Biochemist: The target is a bacterial acylphosphatase: MMKKISIQVFGRVQGVGFRYFVQEQAVRLGINGEVRNESDGTVLIHAQASADAMVKFISLVEKGPSFSRVSHLVKQDLQNDIEYTDFQITF
The starting nanobody, numbered sequentially along its chain, is: QVQLQESGGGLVEAGGSLRLSCLGSGLVSLLQAMGWFRQAPGKEREFVASINLSTGKTNYADSVKGRFTISRDNAKNTVYLQMSSLKPEDTAVYYCAGAHIYENDVWGQGTQVTVSS

Predicted complex (target, then binder):
């Protein structure tokens, strides 16, 4: 059963390779979606995956790359008409 | 290093059309997407449109859907924003942006679009 969620990542998360890290982990876990920087300094992730893959993905996002500092995540169910077929850095 | 340069801004009457261009130079293969943002005086910069450089998938802000079209010249490192049915509220500095795979986003210097009523 596929879940689709929005994950807003707070902390020192822009300019530290965060979006690349997220894309790399998503590809390794077979997760589709997108990641972007937001004007408020957060990173926004839209992720589509099985429940099991999603749990693993969230854990990796919370850790982040070496130069980041994730303070917390805000997660929400995502209701959009987009079917994600890859994982891309976007706007 | 990647550099972006906008062109095509100007003064246009309400209801008119204008085409903006964004030329990428340098290591443009390091961009996954290009897009347009705009900023009116006293407001925050807002998203307008984007195009994924590998898939060609486009995305638009609700305020411009049906009026603006983003496109890419496959032979050039150039992205266009075709603006139609322009309104005074479209008046802003328009910035080209590139989503860099490794670093922060890349930004151009901006081009002024002024829509007179």
């Amino acid at each position: 059963m596929m879940k689709k969620i929005s994950i807003q990542v707070f902390g020192r998360v822009q300019g530290v390779g965060f979006r690349y890290f997220v894309q790399e982990q998503a590809v390794r876990l077979g997760i589709n979606g997108e990641v972007r920087n937001e004007s408020d300094g957060t990173v926004l992730i839209h992720a589509q995956a099985s429940a099991d893959a999603m749990v693993k993905f969230i854990s990796l996002v919370e850790k982040g790359p070496s130069f980041s500092r994730v303070s917390h995540l805000v997660k929400q169910d995502l209701q959009n008409d987009i079917e994600y077929t890859d994982f891309q850095i976007t706007f | 290093q990647v550099q972006l340069q906008e062109s095509g801004g100007g003064l246009v009457e309400a209801g008119g059309s204008l085409r903006l261009s964004c030329l990428g130079s340098g290591l443009v293969s390091l961009l996954q997407a290009m897009g347009w943002f705009r900023q009116a005086p006293g407001k925050e910069r807002e998203f307008v449109a984007s195009i994924n450089l590998s898939t060609g998938k486009t995305n638009y802000a609700d305020s411009v859907k049906g009026r603006f079209t983003i496109s890419r010249d496959n032979a050039k490192n150039t992205v266009y924003l075709q603006m139609s049915s322009l309104k005074p509220e479209d008046t802003a500095v328009y910035y080209c942006a590139g989503a860099h795979i490794y670093e922060n986003d890349v930004w151009g210097q901006g081009t002024q679009v002024t829509v007179s009523s």

Structural biologist: All the structures and binding outcomes we discuss are computed predictions, not measurements.

Biochemist: I need a binder at least as good as the parent sequence, meaning the best design so far. Does S54G+G98N clear that bar?

Structural biologist: No, it is predicted to fall short. Binder Ser54 in CDR2 only grazes target Gln88, as Gly98 in CDR3 does target Phe91. The variant cannot be placed reliably, so contacts don't tell us which change hurts.

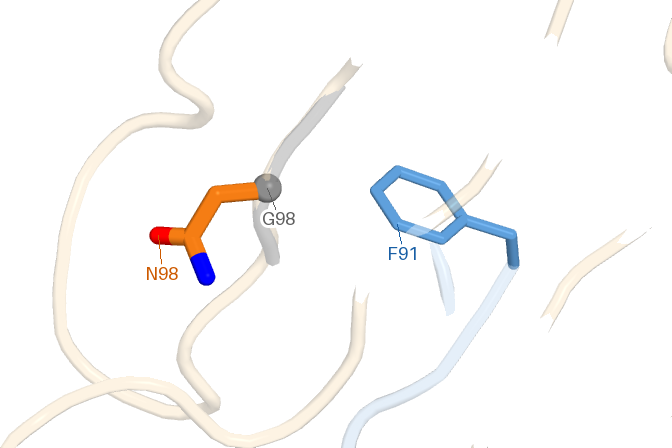
G98N laid onto the parent's pose near target Phe91, with the old side chain gray, the new one orange and the target blue. The close-ups each come from a single predicted structure, whose polar contacts are dashed; the text follows the consensus of the predictions, so the two can differ.

Biochemist: Good or bad for binding: K57R?

Structural biologist: Good, by prediction. Lys57 in CDR2 has no consistent partner, whereas arginine rests against target Ile82, perhaps thanks to its longer reach. This becomes the parent sequence.

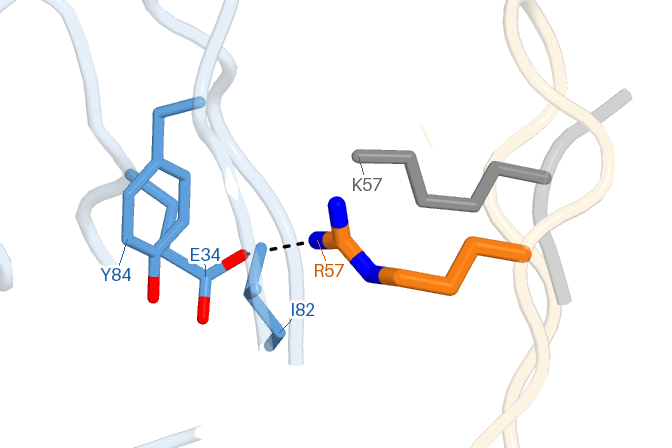
K57R with target Glu34, Ile82 and Tyr84.

Biochemist: Would A97I+A99G+Y102F bind less well than the parent sequence?

Structural biologist: Yes, far less well in the prediction. In the parent's CDR3, Ala97 touches target Phe91, Ala99 lies against target Ile89, Thr90 and Phe91, and Tyr102 meets target Tyr20. No convincing complex emerges for the variant. Glycine might remove packing and loosen the loop, but this step doesn't separate the changes.

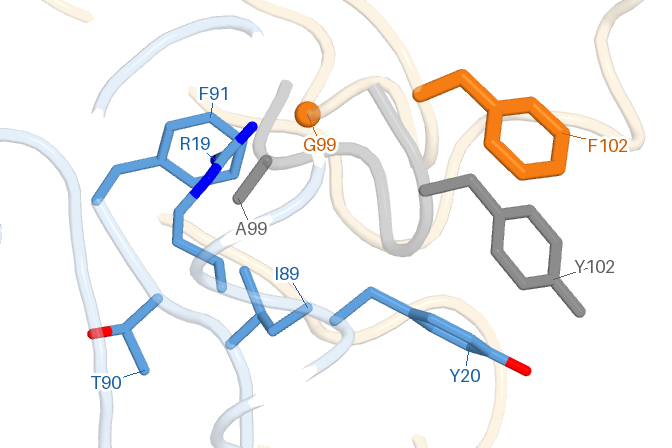
A99G+Y102F with target Arg19, Tyr20, Ile89, Thr90 and Phe91.

Biochemist: Where does A33Q+A97W land relative to the parent sequence?

Structural biologist: Far below it in predicted binding. Ala33 in CDR1 and Ala97 in CDR3 both contact target Phe91, and with larger residues there the binding arrangement becomes uncertain. Together they may crowd the space that ring occupies.

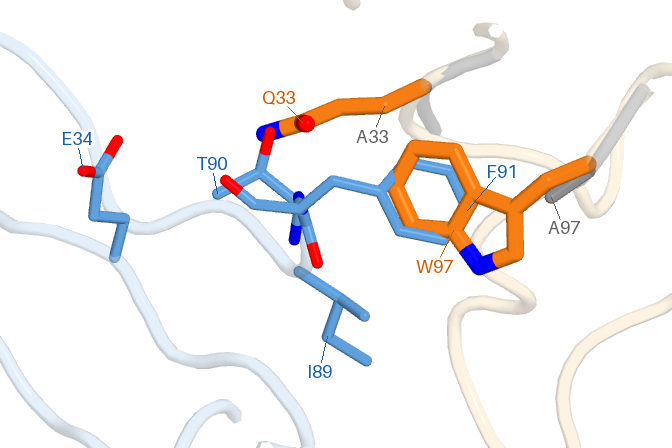
A33Q+A97W laid onto the parent's pose, with target Glu34, Ile89, Thr90 and Phe91.

Biochemist: Is G98R an improvement or a regression?

Structural biologist: A large predicted regression. Binder Gly98 only brushes target Phe91, yet arginine alone leaves no dependable fit. I infer that the position needs glycine's small size or backbone freedom.

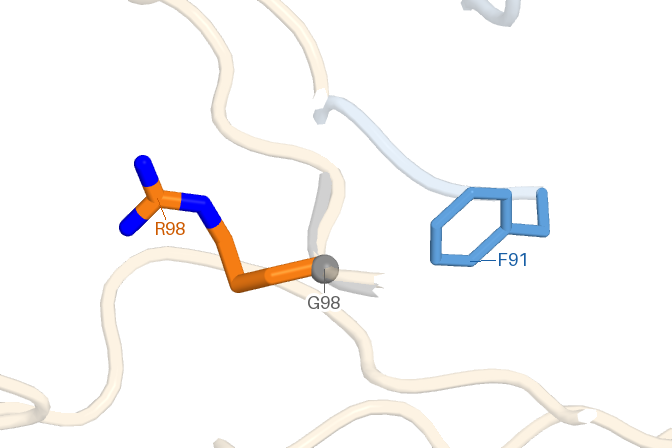
G98R laid onto the parent's pose beside target Phe91.

Biochemist: We're deciding which designs to keep. Should A33L+G98F bind worse than the parent sequence?

Structural biologist: Yes, it is expected to be far worse. Binder Ala33 and Gly98 both border target Phe91, and the variant has no trustworthy placement. Leucine and phenylalanine suit an aromatic partner chemically, but there may be no room for them.

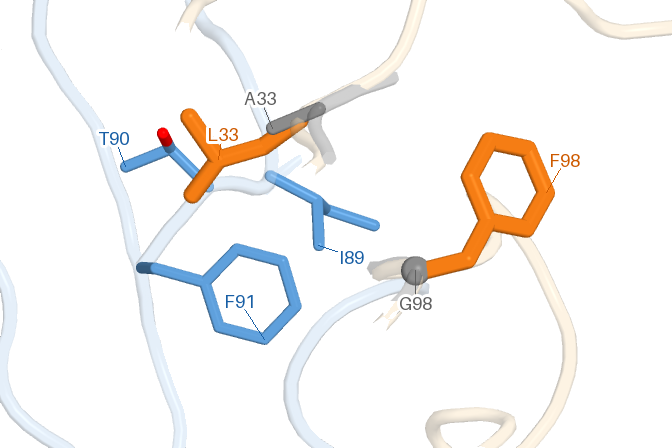
A33L+G98F laid onto the parent's pose, with target Ile89, Thr90 and Phe91.

Biochemist: Is E103Q at least as good as the parent sequence?

Structural biologist: Yes, it roughly matches it in the prediction. This CDR3 residue hydrogen bonds to target Arg19 through its backbone, which glutamine can do without a charge. Nearby, binder Asn104 trades its hydrogen bond to the target's Gly15 backbone for simple packing. The parent sequence keeps Glu103.

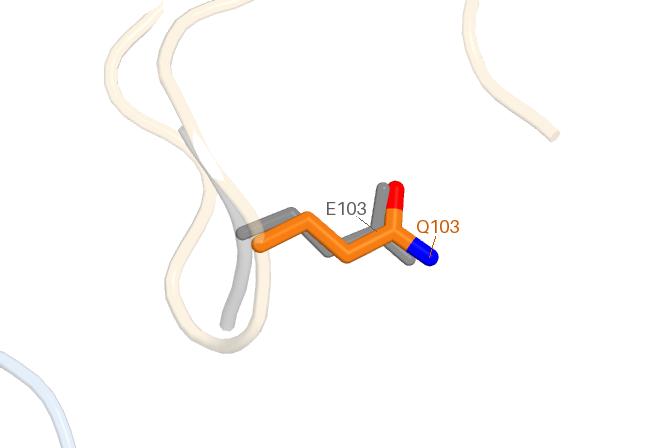
E103Q, with no target residue close enough to be drawn.

Biochemist: Is S54R+A97I+I101T good or bad for binding?

Structural biologist: Good, as modelled, and all three changes carry forward. Binder Ser54 only skims target Asp86 and Gln88, while Arg54 hydrogen bonds to the target's Phe87 backbone. In CDR3, Ile97 keeps the contact with target Phe91, and Thr101 the one with target Tyr20.

Elsewhere, binder Arg57 gains a salt bridge to target Asp86 and packing against Gln88, and binder Tyr102 forms a backbone-to-backbone hydrogen bond with target Gly17. Binder Gln32 loses its bond to the target's Ile89 backbone, and binder Asp105 its packing with Phe91. No single change earns the credit, but Ile97 evidently can be accommodated, despite its earlier appearance in a poor combination.

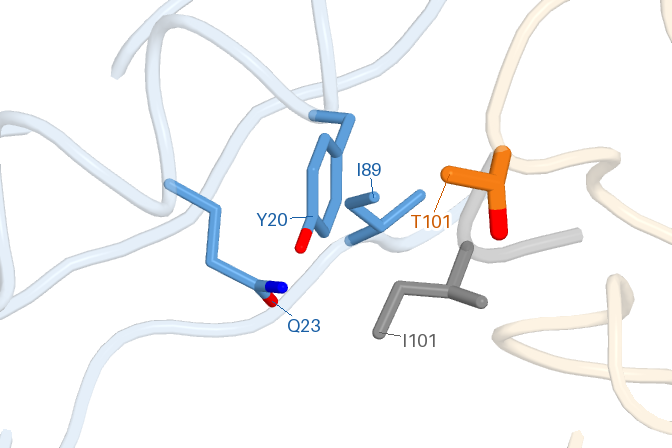
I101T with target Tyr20, Gln23 and Ile89.

Biochemist: Would T101N bind less well than this parent sequence?

Structural biologist: Yes, less well by prediction. Both residues touch target Tyr20, but asparagine lacks threonine's methyl group and may suit the ring less. Binder Arg54 also loses its bond to the target's Phe87 backbone, so the cost may be partly indirect.

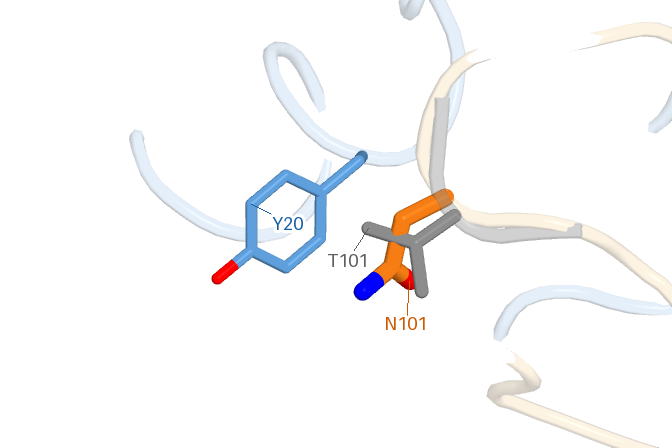
T101N beside target Tyr20.

Biochemist: Where does N52G+E103D land?

Structural biologist: Above the parent sequence in predicted binding, so it takes over. In CDR2, Asn52 packs and hydrogen bonds with target Gln88, which glycine hardly reaches. However, binder Thr55 gains contact with target Asp86. Binder Glu103 by now only grazes target Gly15 and Arg19, and Asp103 restores the backbone hydrogen bond to Arg19. The loops may settle better, though either change could be responsible.

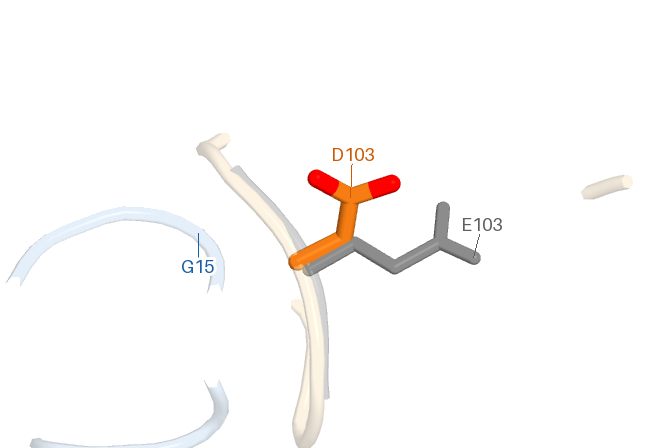
E103D near target Gly15.

Biochemist: Does R57K at least match the parent sequence?

Structural biologist: No, its computed binding falls short. Lysine retains the salt bridge to target Asp86 and the contact with Gln88, but not the packing against Asp86. Binder Thr55 also loses contact with Asp86, and binder Gln32 and Arg54 lose their hydrogen bonds to target Gln23 and Phe87. Charge alone seems insufficient, and arginine's broad, flat tip may help seat CDR2.

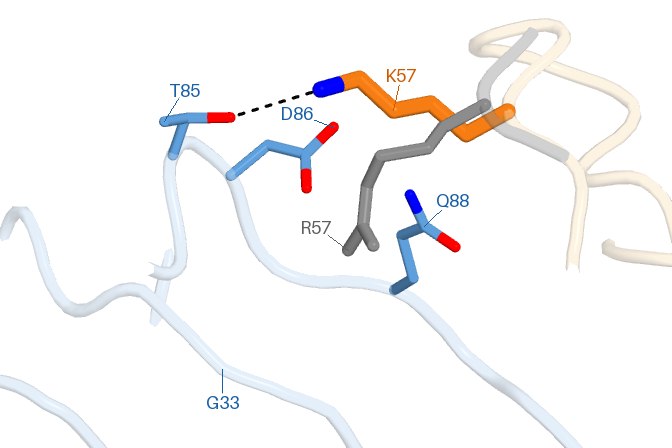
R57K with target Gly33, Thr85, Asp86 and Gln88.

Biochemist: Good or bad: I97V?

Structural biologist: Neither, in the prediction. Both branched hydrophobic residues sit against target Phe91, so isoleucine's extra carbon looks dispensable. Binder Arg54 picks up contact with target Gln23 without evident benefit, and Ile97 stays.

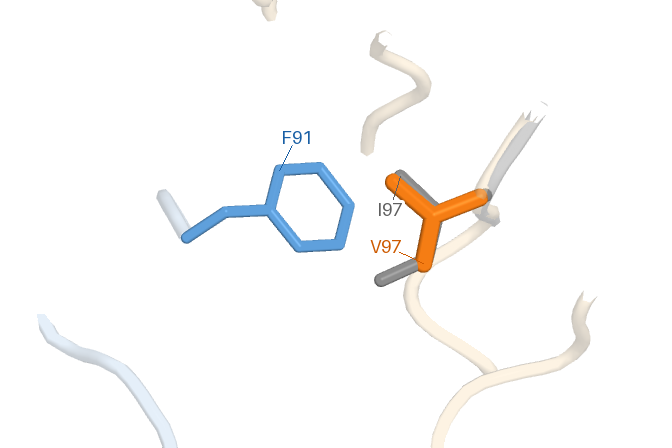
I97V beside target Phe91.

Biochemist: Would A33S+T101L bind less well?

Structural biologist: Yes, it is predicted to bind far less well. Binder Ser33 keeps alanine's contact with target Phe91 and adds a hydrogen bond to the Ile89 backbone, while binder Leu101 still meets target Tyr20. But Gln32 in CDR1 loses both its packing against target Tyr20 and its bond to Gln23. Either change might displace it, and the new hydrogen bond apparently doesn't compensate.

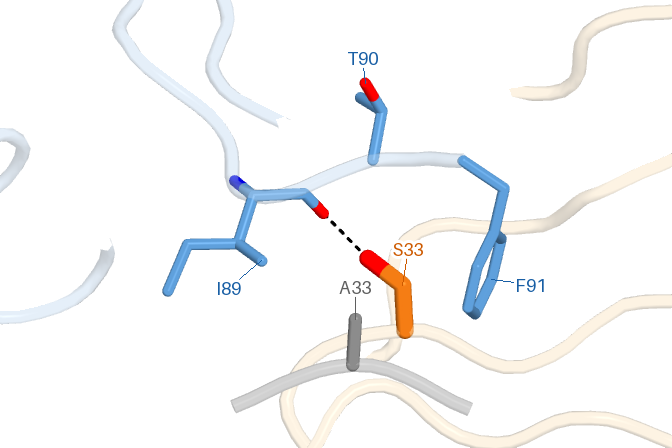
A33S with target Ile89, Thr90 and Phe91.

Biochemist: Where does T55A+D105Y stand against the parent sequence?

Structural biologist: Far below it, as modelled. Binder Ala55 still touches target Asp86 but lacks threonine's hydrogen bond to Gln88. In CDR3, Tyr105 still touches target Phe91 but cannot make aspartate's salt bridge to Arg19. Binder Tyr102 and Asn104 also lose their bonds to the target backbone at Gly17 and Gly15.

New hydrogen bonds, from the binder's Gly52 and Arg57 backbones to target Gln88 and from Arg57 to the target's Gly33 backbone, don't rescue it. I suspect the lost salt bridge, though this step doesn't isolate it.

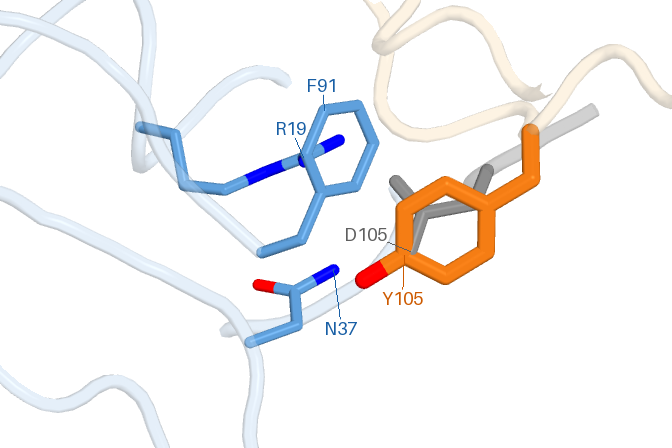
D105Y with target Arg19, Asn37 and Phe91.

Biochemist: Is I97A+D103G an improvement or a regression?

Structural biologist: A predicted regression. Binder Ala97 still meets target Phe91, and binder Gly103 keeps the backbone bond to target Arg19. Elsewhere, binder Gln32, Arg54 and Thr55 lose contacts with target Tyr20, Phe87 and Asp86, respectively. Binder Ala33 and Tyr102 gain packing with target Thr90 and Tyr20, and binder Arg57 gains a salt bridge to target Glu34. That mixed exchange gives no clear explanation, though alanine may fill the space less well, or glycine may loosen CDR3.

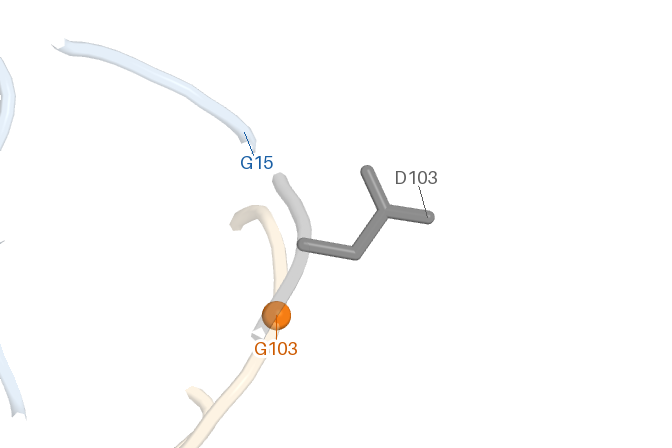
D103G near target Gly15.

Biochemist: In choosing what to keep, should we expect A99Y to bind worse?

Structural biologist: Yes, far worse by prediction. Binder Ala99 fits its methyl group against target Phe91, and with tyrosine no credible complex emerges. The large ring probably doesn't fit there.

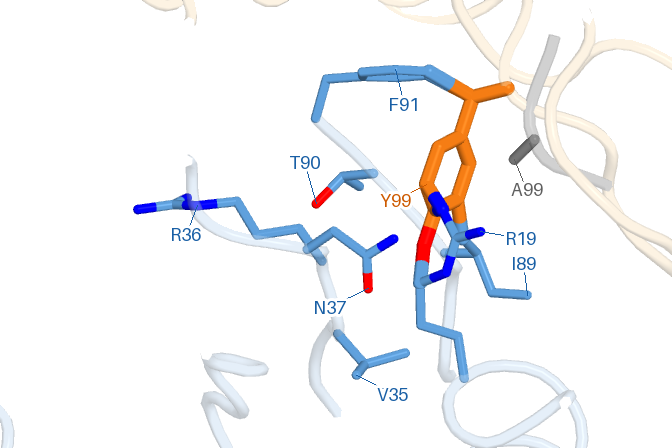
A99Y with target residues including Arg19, Asn37, Ile89 and Phe91.

Biochemist: Does R54G meet the bar set by the parent sequence?

Structural biologist: No, it is computed to fall short. Glycine loses the hydrogen bond to the target's Phe87 backbone and finds no lasting partner. Binder Gln32's bond to target Gln23 and binder Thr55's contact with target Asp86 go too, suggesting that Arg54 also steadies its surroundings.

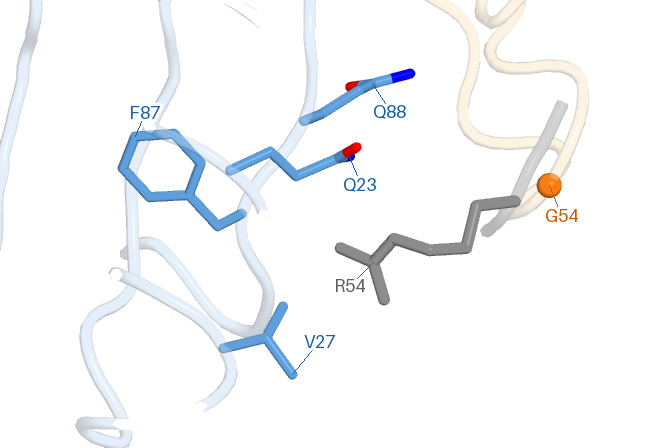
R54G with target Gln23, Val27, Phe87 and Gln88.

Biochemist: Good or bad for binding: D103Q?

Structural biologist: Neither, as predicted. The hydrogen bond to target Arg19 comes from the binder's backbone and survives, which probably explains why the charge matters little. Asp103 stays.

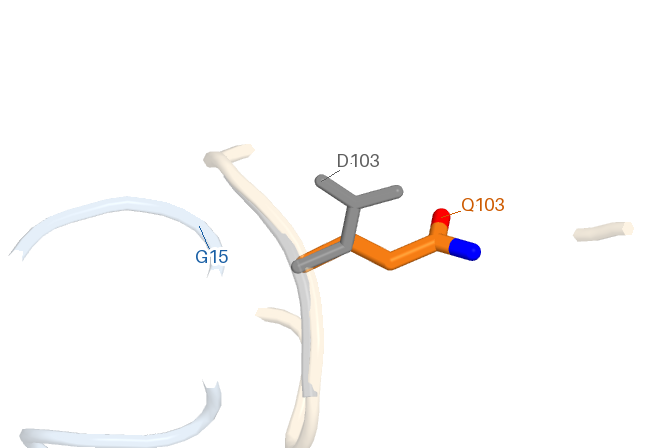
D103Q near target Gly15.

Biochemist: Which design is best overall?

Structural biologist: The one carrying N52G+S54R+K57R+A97I+I101T+E103D. Its interface is modelled with confidence, and it is predicted to bind far better than the start.
Its sequence is: QVQLQESGGGLVEAGGSLRLSCLGSGLVSLLQAMGWFRQAPGKEREFVASIGLRTGRTNYADSVKGRFTISRDNAKNTVYLQMSSLKPEDTAVYYCIGAHTYDNDVWGQGTQVTVSS

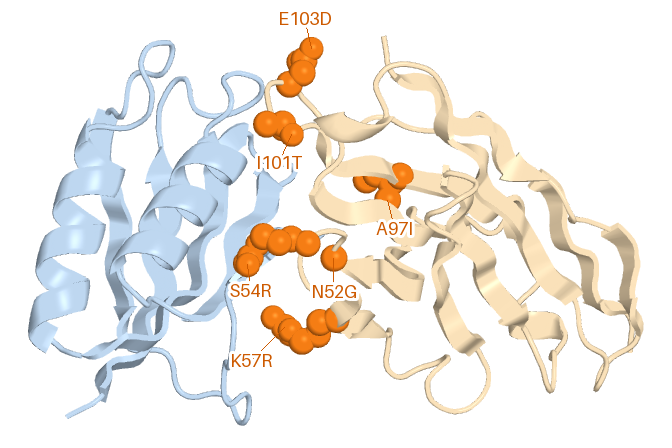
The final complex, with the target pale blue, the binder pale orange and side chains that differ from the start as orange spheres.

Biochemist: So what does this target want from a binder?

Structural biologist: The predictions favor a snug pocket for target Phe91, lined by binder Ala33, Ser50, Ile97 and Ala99 along with framework Phe37 and Phe47. Valine serves equally at 97, while 98 and 99 do best kept small, as 33 probably does.

In CDR2, they favor arginines at 54 and 57, which join Thr55 in engaging the target from Asp86 to Gln88. At the target's helix, they favor binder Gln32 hydrogen bonding to Gln23, threonine at 101 against Tyr20, and probably an acidic residue at 105 for Arg19. Binder Tyr102 and Asn104 hold the backbone of the adjoining target loop, and position 103 tolerates an acid or glutamine.

They argue against bulky residues crowding the pocket, glycine at 54, lysine at 57, asparagine at 101, and combinations that gain a hydrogen bond while giving up the contacts with the target's helix.